The starting design was a 64-residue helical minibinder against a DUF4440 domain-containing protein from Cupriavidus.

Target sequence: MAALALLGTLAAEPAMADEAADHAAILKAEQDWLAATESGDRAALERLLHPTFVNISPLGGMRNRAESLSAGPPPPGSSQTLTELKVRTFRDSAVVTGVNRYRPNAKARPTDVVFTDVFVRTPQGWQVVSSHNSIRPAPAER

Starting design: MDEEDELKEEIEEVAEIAAGEPVDLDEVEDLDELLKAVLEYLKWFAGDSSELYKRIKKYVEERK

Structure prediction before any mutation:
């Protein structure tokens, strides 16, 4: 009679609630990272970028954490919008895929940068350890 | 296509992203200003360790 309640009680049940909270925290970290980048908020970037962070840019350049902190904000008038975000968690790590839609100004054609970000859980929260980016080719004009 | 022609095409591709419209390097009003903007955008977007950034930077410096 009580066997149903006892079989999974110790390990499995809390993971579902923790997963939803983890997904929300990771999605927030992505938005916080974008906002910090756009505002040049170095202190916020320092809290989000893991000490081992590496960014692989669309053209194959690699930047470590220090270089990424020194990159500065994007061009004035530009915008970036994150879309198509999907979060997959694996205990204390996570993989996020998505699209960063870049416009140099409000009227410009967008360029979509598809990415994969890898996060790890730390005592300070979720921090990104790797970001890999590619440009999605623009559609043919005809 | 020689190496300079290939590089000009790559510059036009980056400039299109940076300007949000097609760019013809032979028709720009201020080429030096455009190339500076391309380098600053590319440094931010791709990083200064990328081979394309280095090639474009050299091309710009050699125009001086």
């Amino acid at each position: 009679m009580a066997a149903l309640a006892l079989l999974g009680t110790l390990a499995a049940e809390p993971a579902m609630a923790d997963e939803a909270a983890d997904h929300a925290a990771i999605l927030k970290a992505e938005q916080d990272w974008l906002a910090a980048t756009e505002s040049g908020d170095r202190a916020a970037l320092e809290r989000l970028l893991h000490p081992t962070f590496v960014n692989i840019s669309p053209l194959g350049g690699m930047r470590n954490r220090a270089e990424s902190l020194s990159a500065g904000p994007p061009p004035p008038g530009s915008s970036q919008t994150l879309t198509e975000l999907k979060v997959r968690t694996f205990r204390d790590s996570a993989v996020v895929t998505g699209v960063n839609r870049y416009r140099p100004n409000a009227k410009a054609r967008p360029t979509d940068v598809v990415f994969t970000d890898v996060f790890v859980r730390t005592p300070q929260g979720w921090q990104v350890v790797s970001s890999h980016n590619s440009i999605r080719p623009a559609p043919a004009e005809r | 296509m020689d190496e300079e022609d290939e590089l000009k095409e790559e510059i036009e591709e980056v400039a299109e992203i940076a300007a949000g419209e097609p760019v013809d390097l032979d028709e720009v009003e201020d080429l030096d200003e455009l190339l500076k903007a391309v380098l600053e955008y590319l440094k931010w977007f791709a990083g200064d360790s990328s081979e394309l950034y280095k090639r474009i930077k050299k091309y710009v410096e050699e125009r001086k």

Two helices carried the interface. On the binder's first helix, Glu16 formed a salt bridge with target Arg109, and Ile17 packed against target Tyr102 and Thr111. Gly20, in the loop just beyond, made a backbone-to-backbone hydrogen bond with Arg109.

On the second helix, Tyr41 and Trp44 lay between the target's proline-rich loop (Pro73 to Pro75) and its Tyr102, with Trp44 also reaching target Gln80 and making a backbone hydrogen bond to target Arg63. Binder Phe45 rested on target Pro58, Val113 and Ile135, while binder Ala46 met target Leu59 and made a backbone hydrogen bond to Ser57.

All structures and binding outcomes here were computed, with no experimental measurements behind them. Each candidate was built from and compared with the incumbent, the best design up to that point.

## Candidate 1

With isoleucine 17 to glutamate and glycine 20 to alanine, predicted binding was weaker than the incumbent's. No reliable pose emerged. Ile17 had packed on target Tyr102 and Thr111, so burying a charge there was a plausible cost, although the two substitutions were not separated.

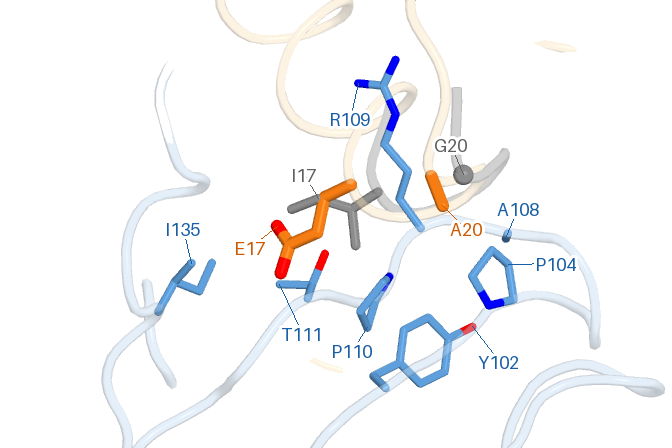
Glu17 and Ala20 laid onto the earlier pose near target Tyr102, Arg109 and Thr111, with old side chains gray, new ones orange and target residues blue. Dashes in these pictures mark polar contacts in a single prediction; the text goes by what most predictions agree on, which may be fewer bonds.

## Candidate 2

Judged against the incumbent, glutamate 16 to glutamine with alanine 46 to arginine conferred diminished predicted binding. The binder's placement became uncertain. Glutamine lacked the charge for the salt bridge to target Arg109, while arginine brought a long, charged chain to a nonpolar contact with target Leu59.

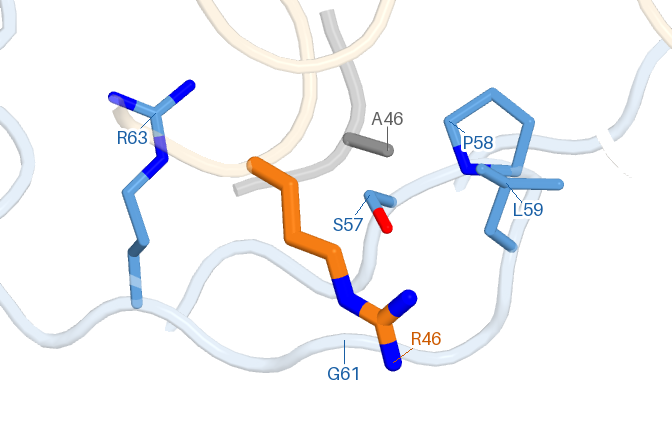
Alanine 46 to arginine beside target Ser57, Leu59 and Arg63.

## Candidate 3

The binder carrying alanine 19 to methionine and glycine 20 to glutamate was predicted to bind more loosely. It found no dependable pose. Ala19 had only grazed the target, whereas Gly20 had bonded to the backbone of target Arg109, an approach that a long side chain may have obstructed.

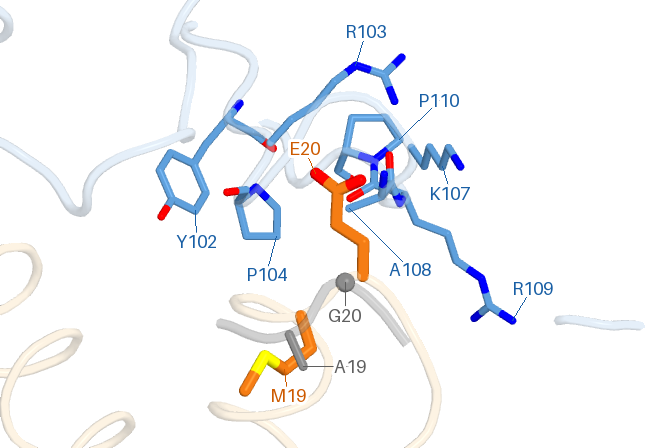
Met19 and Glu20 laid onto the earlier pose near target Pro104, Ala108 and Arg109.

## Candidate 4

Given alanine 19 to valine, leucine 42 to isoleucine and lysine 64 to arginine, predicted binding stayed about level. All were conservative changes away from the core. Val19 still brushed target Pro104 and Ala108, Ile42 lost a faint contact with target Leu59, and position 64 made no lasting contact either way.

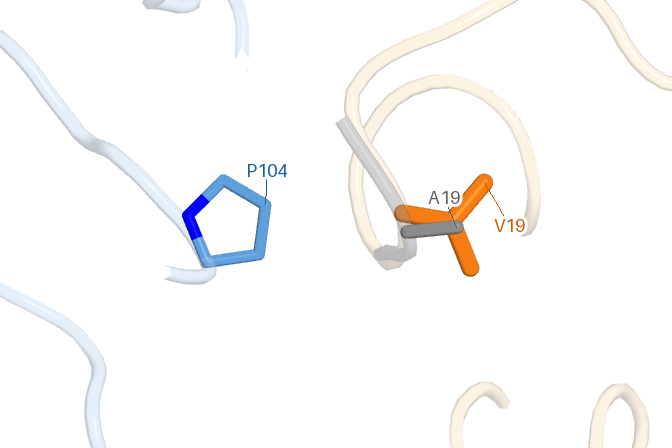
Alanine 19 to valine beside target Pro104.

## Candidate 5

Following tyrosine 41 to glutamate and tryptophan 44 to aspartate, the modelled complex was less stable. Its geometry could not be trusted. Both rings had covered target Pro75 and Tyr102, and smaller, charged side chains were probably poor partners for those largely nonpolar surfaces.

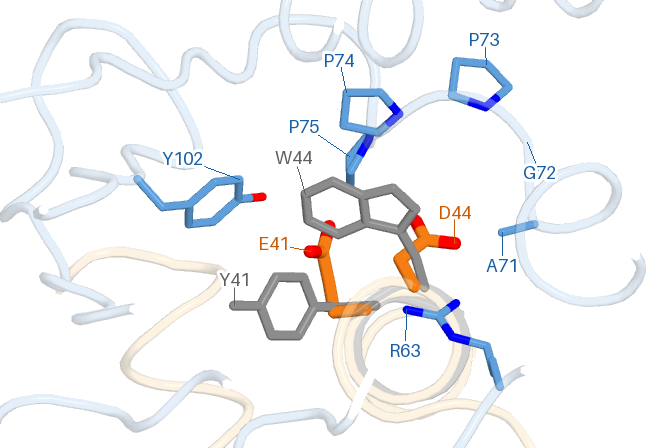
Glu41 and Asp44 laid onto the earlier pose near target Pro73, Pro74, Pro75 and Tyr102.

## Candidate 6

Proline 22 to serine, tryptophan 44 to aspartate and leucine 52 to serine rendered the binder less potent in prediction. No clear pose remained. Pro22 and Leu52 had only skimmed the target, so losing Trp44's broad packing on the proline-rich loop was the likeliest cause, though the other substitutions could have disturbed the binder's fold.

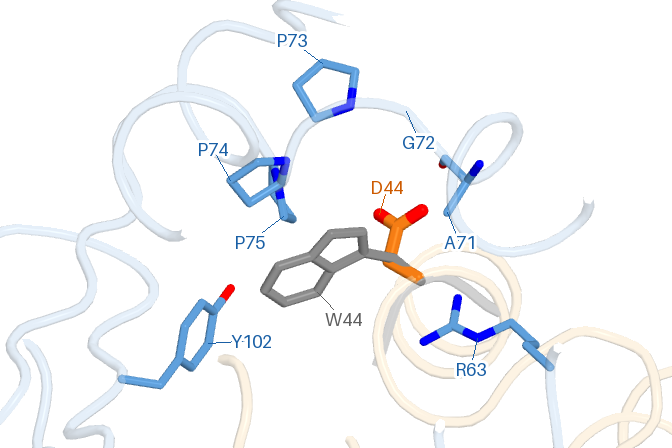
Asp44 laid onto the earlier pose near target Arg63, Pro73, Pro74 and Pro75.

## Candidate 7

For glutamate 16 to asparagine with glycine 20 to asparagine, computed binding fell below the incumbent's. The pose was unresolved. Both positions had held target Arg109, and the pair removed the complementary charge while adding bulk beside the backbone hydrogen bond.

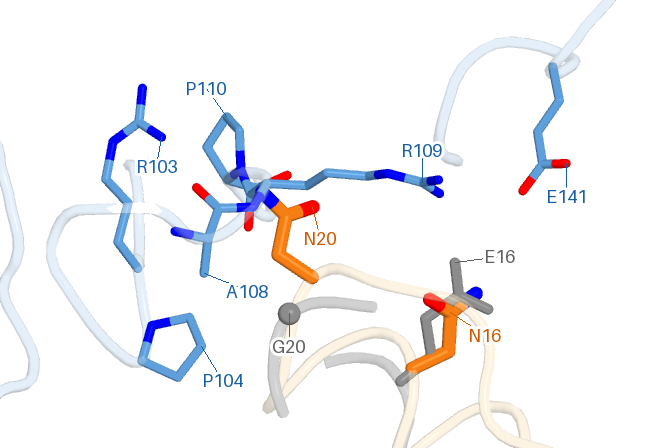
Asn16 and Asn20 laid onto the earlier pose near target Ala108, Arg109 and Pro110.

## Candidate 8

Alanine 18 to tryptophan, glycine 20 to lysine and proline 22 to aspartate conferred poorer predicted binding. The binder could not be placed with confidence. Ala18 and Pro22 had lightly touched target Pro104 and Arg109, respectively. The added bulk may have crowded that loop, and Lys20 would also have brought positive charge near Arg109.

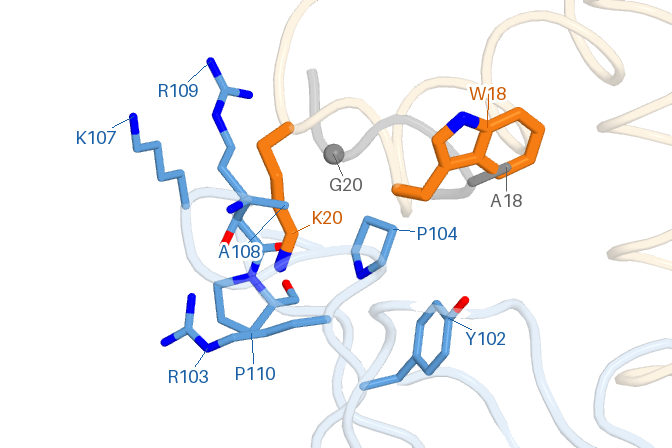
Trp18 and Lys20 laid onto the earlier pose near target Pro104, Lys107 and Arg109.

## Candidate 9

With leucine 42 to lysine and alanine 46 to methionine, the binder was expected to hold the target more loosely. No settled pose resulted. Both original residues had faced target Leu59, Leu42 only marginally. Methionine is a reasonable partner for leucine, so the contacts offered no clear explanation.

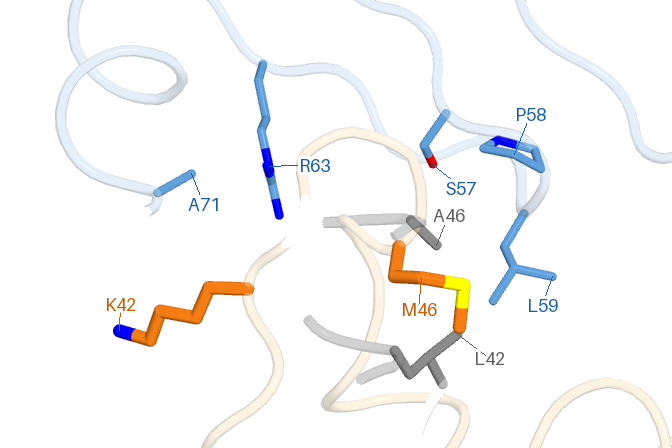
Leucine 42 to lysine and alanine 46 to methionine near target Ser57, Pro58 and Leu59.

## Candidate 10

Given alanine 18 to leucine, glycine 20 to alanine and phenylalanine 45 to tryptophan, predicted binding held roughly steady. The pose shifted. Leu18 packed on target Pro104, and Ala20 packed on target Arg109 in place of the backbone bond. Trp45 kept target Pro58 and Val113, traded Ile135 for Tyr102 and made a backbone hydrogen bond to Ser57. Binder Trp44 also reached target Thr37. Gains and losses apparently balanced.

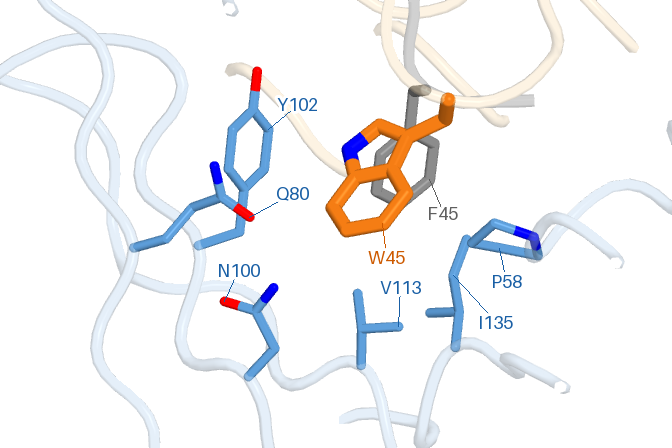
Phenylalanine 45 to tryptophan among target Pro58, Tyr102, Val113 and Ile135.

## Candidate 11

Following glutamate 16 to threonine, phenylalanine 45 to leucine and serine 49 to proline, the complex was predicted to be less stable. Its arrangement was uncertain. Threonine could not keep the salt bridge to target Arg109, leucine offered target Pro58 a smaller surface, and proline may have strained a binder loop that had grazed target Met62. None could be singled out.

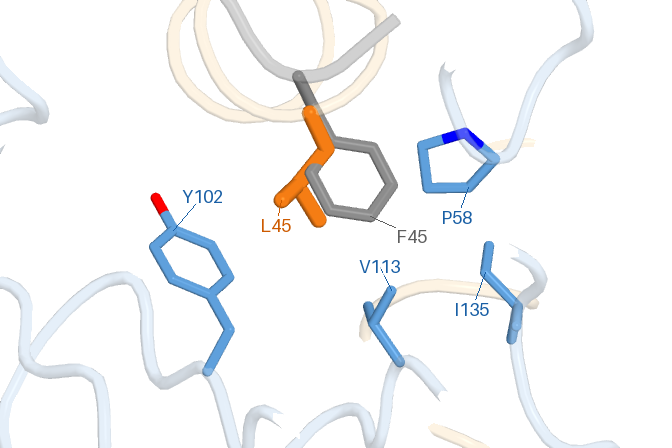
Phenylalanine 45 to leucine near target Pro58, Val113 and Ile135.

## Candidate 12

Glutamate 16 to glutamine with glycine 20 to glutamate left the binder less potent in the model. No convincing pose formed. Moving the negative charge to position 20 evidently did not replace the original hold on target Arg109, perhaps because the close backbone contact left little room.

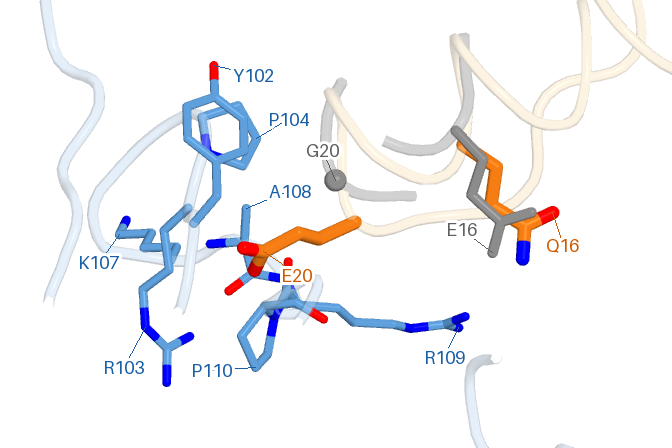
Gln16 and Glu20 laid onto the earlier pose near target Pro104, Ala108 and Arg109.

## Candidate 13

With glutamate 16 to glutamine and phenylalanine 45 to tryptophan, predicted binding was on par with the incumbent's. The salt bridge to target Arg109 faded to a glancing contact. Trp45 kept target Pro58 and Val113 and made a backbone hydrogen bond to Arg63, while binder Ile17 took over packing on target Ile135. The salt bridge thus seemed dispensable here, pointing suspicion at the other substitutions in candidates 2 and 12.

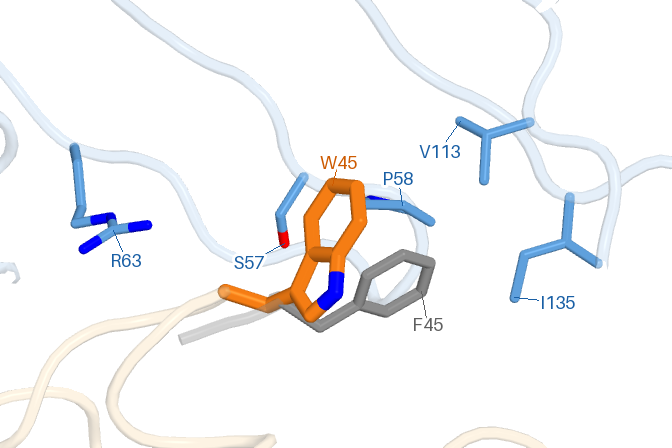
Phenylalanine 45 to tryptophan near target Pro58, Arg63 and Val113.

## Candidate 14

Against the incumbent, glycine 20 to serine, glycine 47 to valine and serine 50 to aspartate reduced predicted binding. The pose was left in doubt. Gly20 had bonded to target Arg109, Gly47 had brushed target Arg63, and Ser50 had made no stable contact. Glycine permits backbone angles that other residues resist, so replacing two may have strained the binder's loops.

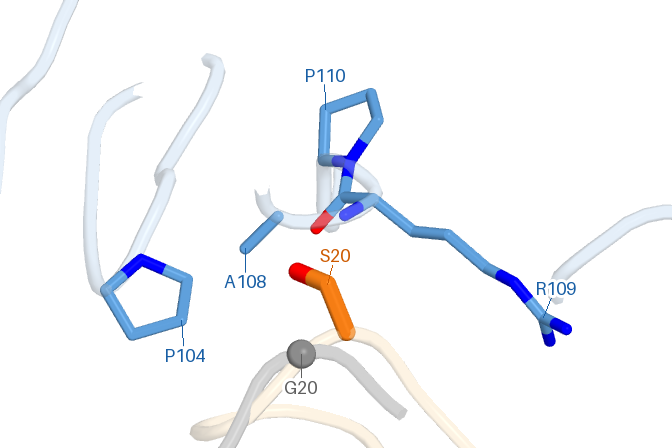
Ser20 laid onto the earlier pose near target Ala108, Arg109 and Pro110.

## Candidate 15

The binder with alanine 19 to tryptophan, leucine 42 to arginine and phenylalanine 45 to isoleucine was predicted to bind much like the incumbent. In a shifted pose, Trp19 packed on target Ala108 and Arg42 still only skimmed target Leu59. Ile45 kept target Ile135 but left Pro58 and Val113 for packing and a backbone bond with Leu59.

Elsewhere, binder Glu33 formed a salt bridge with target Lys107, and binder Glu40 and Tyr41 gained target Pro75 and Pro104, respectively. These gains may have offset binder Ile17 losing target Thr111 and Trp44 losing target Pro74 and the Arg63 bond.

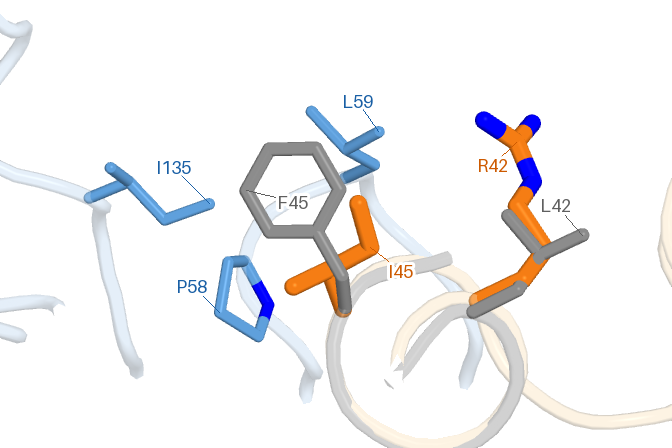
Phenylalanine 45 to isoleucine and leucine 42 to arginine near target Pro58, Leu59 and Ile135, with the old binder laid onto the new pose.

## Candidate 16

Given glycine 20 to glutamine and tyrosine 41 to arginine, predicted binding dropped. No trustworthy pose was found. Glutamine may have crowded the backbone contact with target Arg109, while arginine replaced a ring that had suited target Pro75 and Tyr102 with a flexible, charged chain.

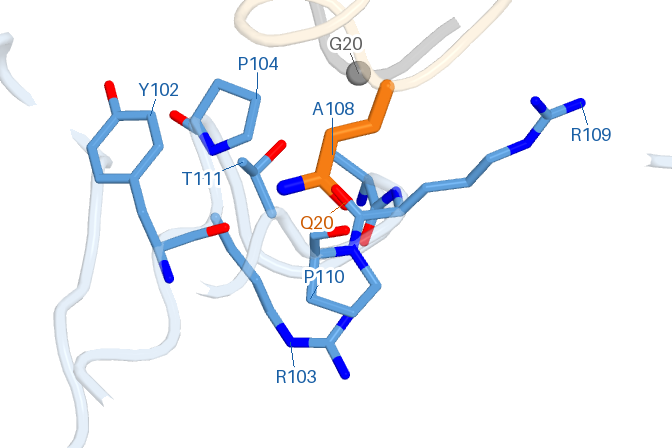
Gln20 laid onto the earlier pose near target Pro104, Arg109 and Pro110.

## Candidate 17

Following alanine 18 to valine and alanine 19 to serine, the modelled complex was about equally stable. Both alanines had been marginal contacts. Val18 made a backbone hydrogen bond to target Asn105, and Ser19 grazed target Lys107. Binder Tyr41 gained target Pro104 and a hydrogen bond to Thr111, and binder Phe45 gained target Tyr102. Losing the Ile17 contact with target Thr111 and the Trp44 bond to target Arg63 seemingly cancelled these gains.

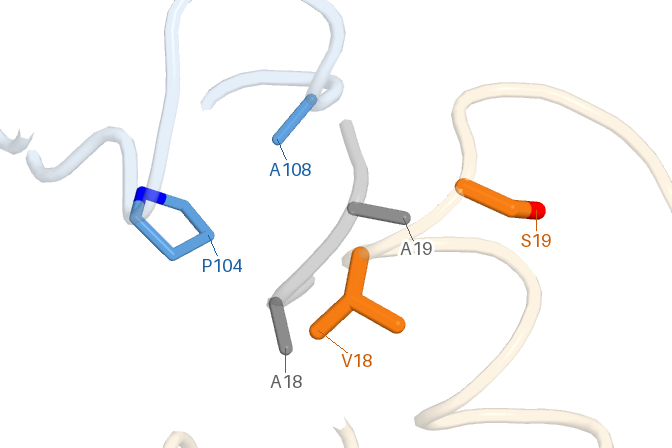
Alanine 18 to valine and alanine 19 to serine near target Pro104 and Ala108.

## Candidate 18

Glutamate 40 to leucine, phenylalanine 45 to glutamine and alanine 46 to leucine rendered the binder far more potent in prediction. Glu40 had made no consistent contact, whereas Leu40 packed on target Pro75. Gln45 kept target Pro58 and exchanged Val113 and Ile135 for Leu59. Leu46 retained Leu59 without the backbone bond to target Ser57, and binder Tyr41 also reached Leu59.

Fuller nonpolar coverage of Pro75 and Leu59 plausibly explained the gain, although no substitution was tested alone. All three were carried forward in the new incumbent.

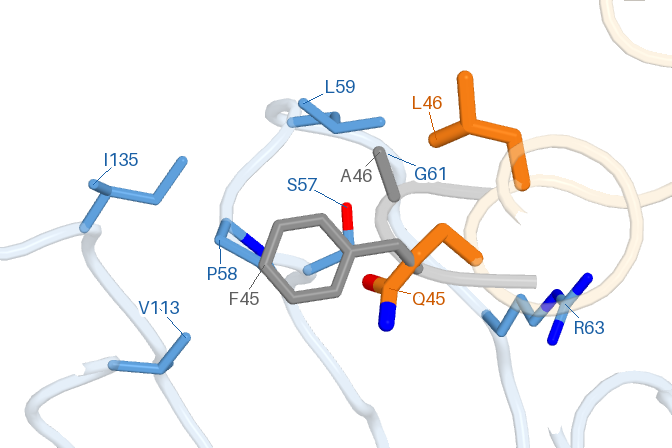
Phenylalanine 45 to glutamine and alanine 46 to leucine near target Pro58, Leu59 and Gly61.

## Candidate 19

With alanine 19 to valine and leucine 42 to isoleucine, predicted binding was stronger than the new incumbent's, and both were kept. Val19 only brushed target Pro104, Asn105 and Ala108, and Ile42 remained marginal at target Leu59. The new packing came elsewhere, from binder Ile17 on target Ile135 and binder Leu46 on target Gly61, suggesting an indirect improvement in fit. The same pair had made little difference in candidate 4, alongside a third substitution, so its value probably depended on the surrounding sequence.

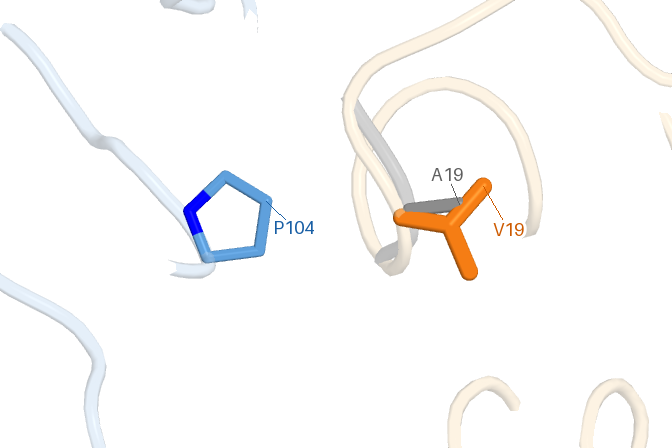
Alanine 19 to valine beside target Pro104.

## The final design and the target's preferences

Candidate 19 was the best overall, with a confidently modelled interface and far stronger predicted binding than the start. It carried Val19, Leu40, Ile42, Gln45 and Leu46.

Final design: MDEEDELKEEIEEVAEIAVGEPVDLDEVEDLDELLKAVLLYIKWQLGDSSELYKRIKKYVEERK

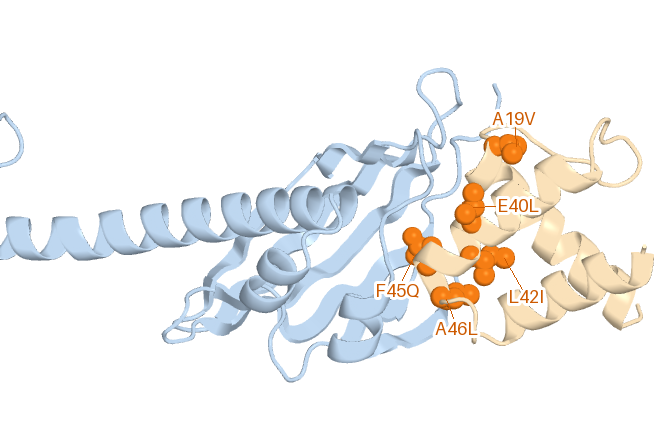
The final complex, with the target pale blue, the binder pale orange and side chains that differ from the start as orange spheres.

The predictions favored a largely nonpolar interface. Binder Tyr41 and Trp44 supplied aromatic rings against target Tyr102, with Trp44 also covering the proline-rich loop, and binder Ile17 packed on target Tyr102, Thr111 and Ile135. Leucines at binder positions 40 and 46 extended coverage over target Pro75 and Leu59. Position 45 did not require a ring, since isoleucine and glutamine both appeared in designs that held or improved.

At target Arg109, the predictions favored glycine at binder position 20 for its backbone bond, with alanine tolerated in one combination. Binder Glu16 supplied a salt bridge, though glutamine could stand in alongside Trp45. Binder positions 18, 19 and 42 were more permissive.

The choices to avoid, each seen only in combination with other substitutions, were anything larger than alanine at binder position 20, charges at 17, 41 or 44, and long, flexible arginine or methionine at 46.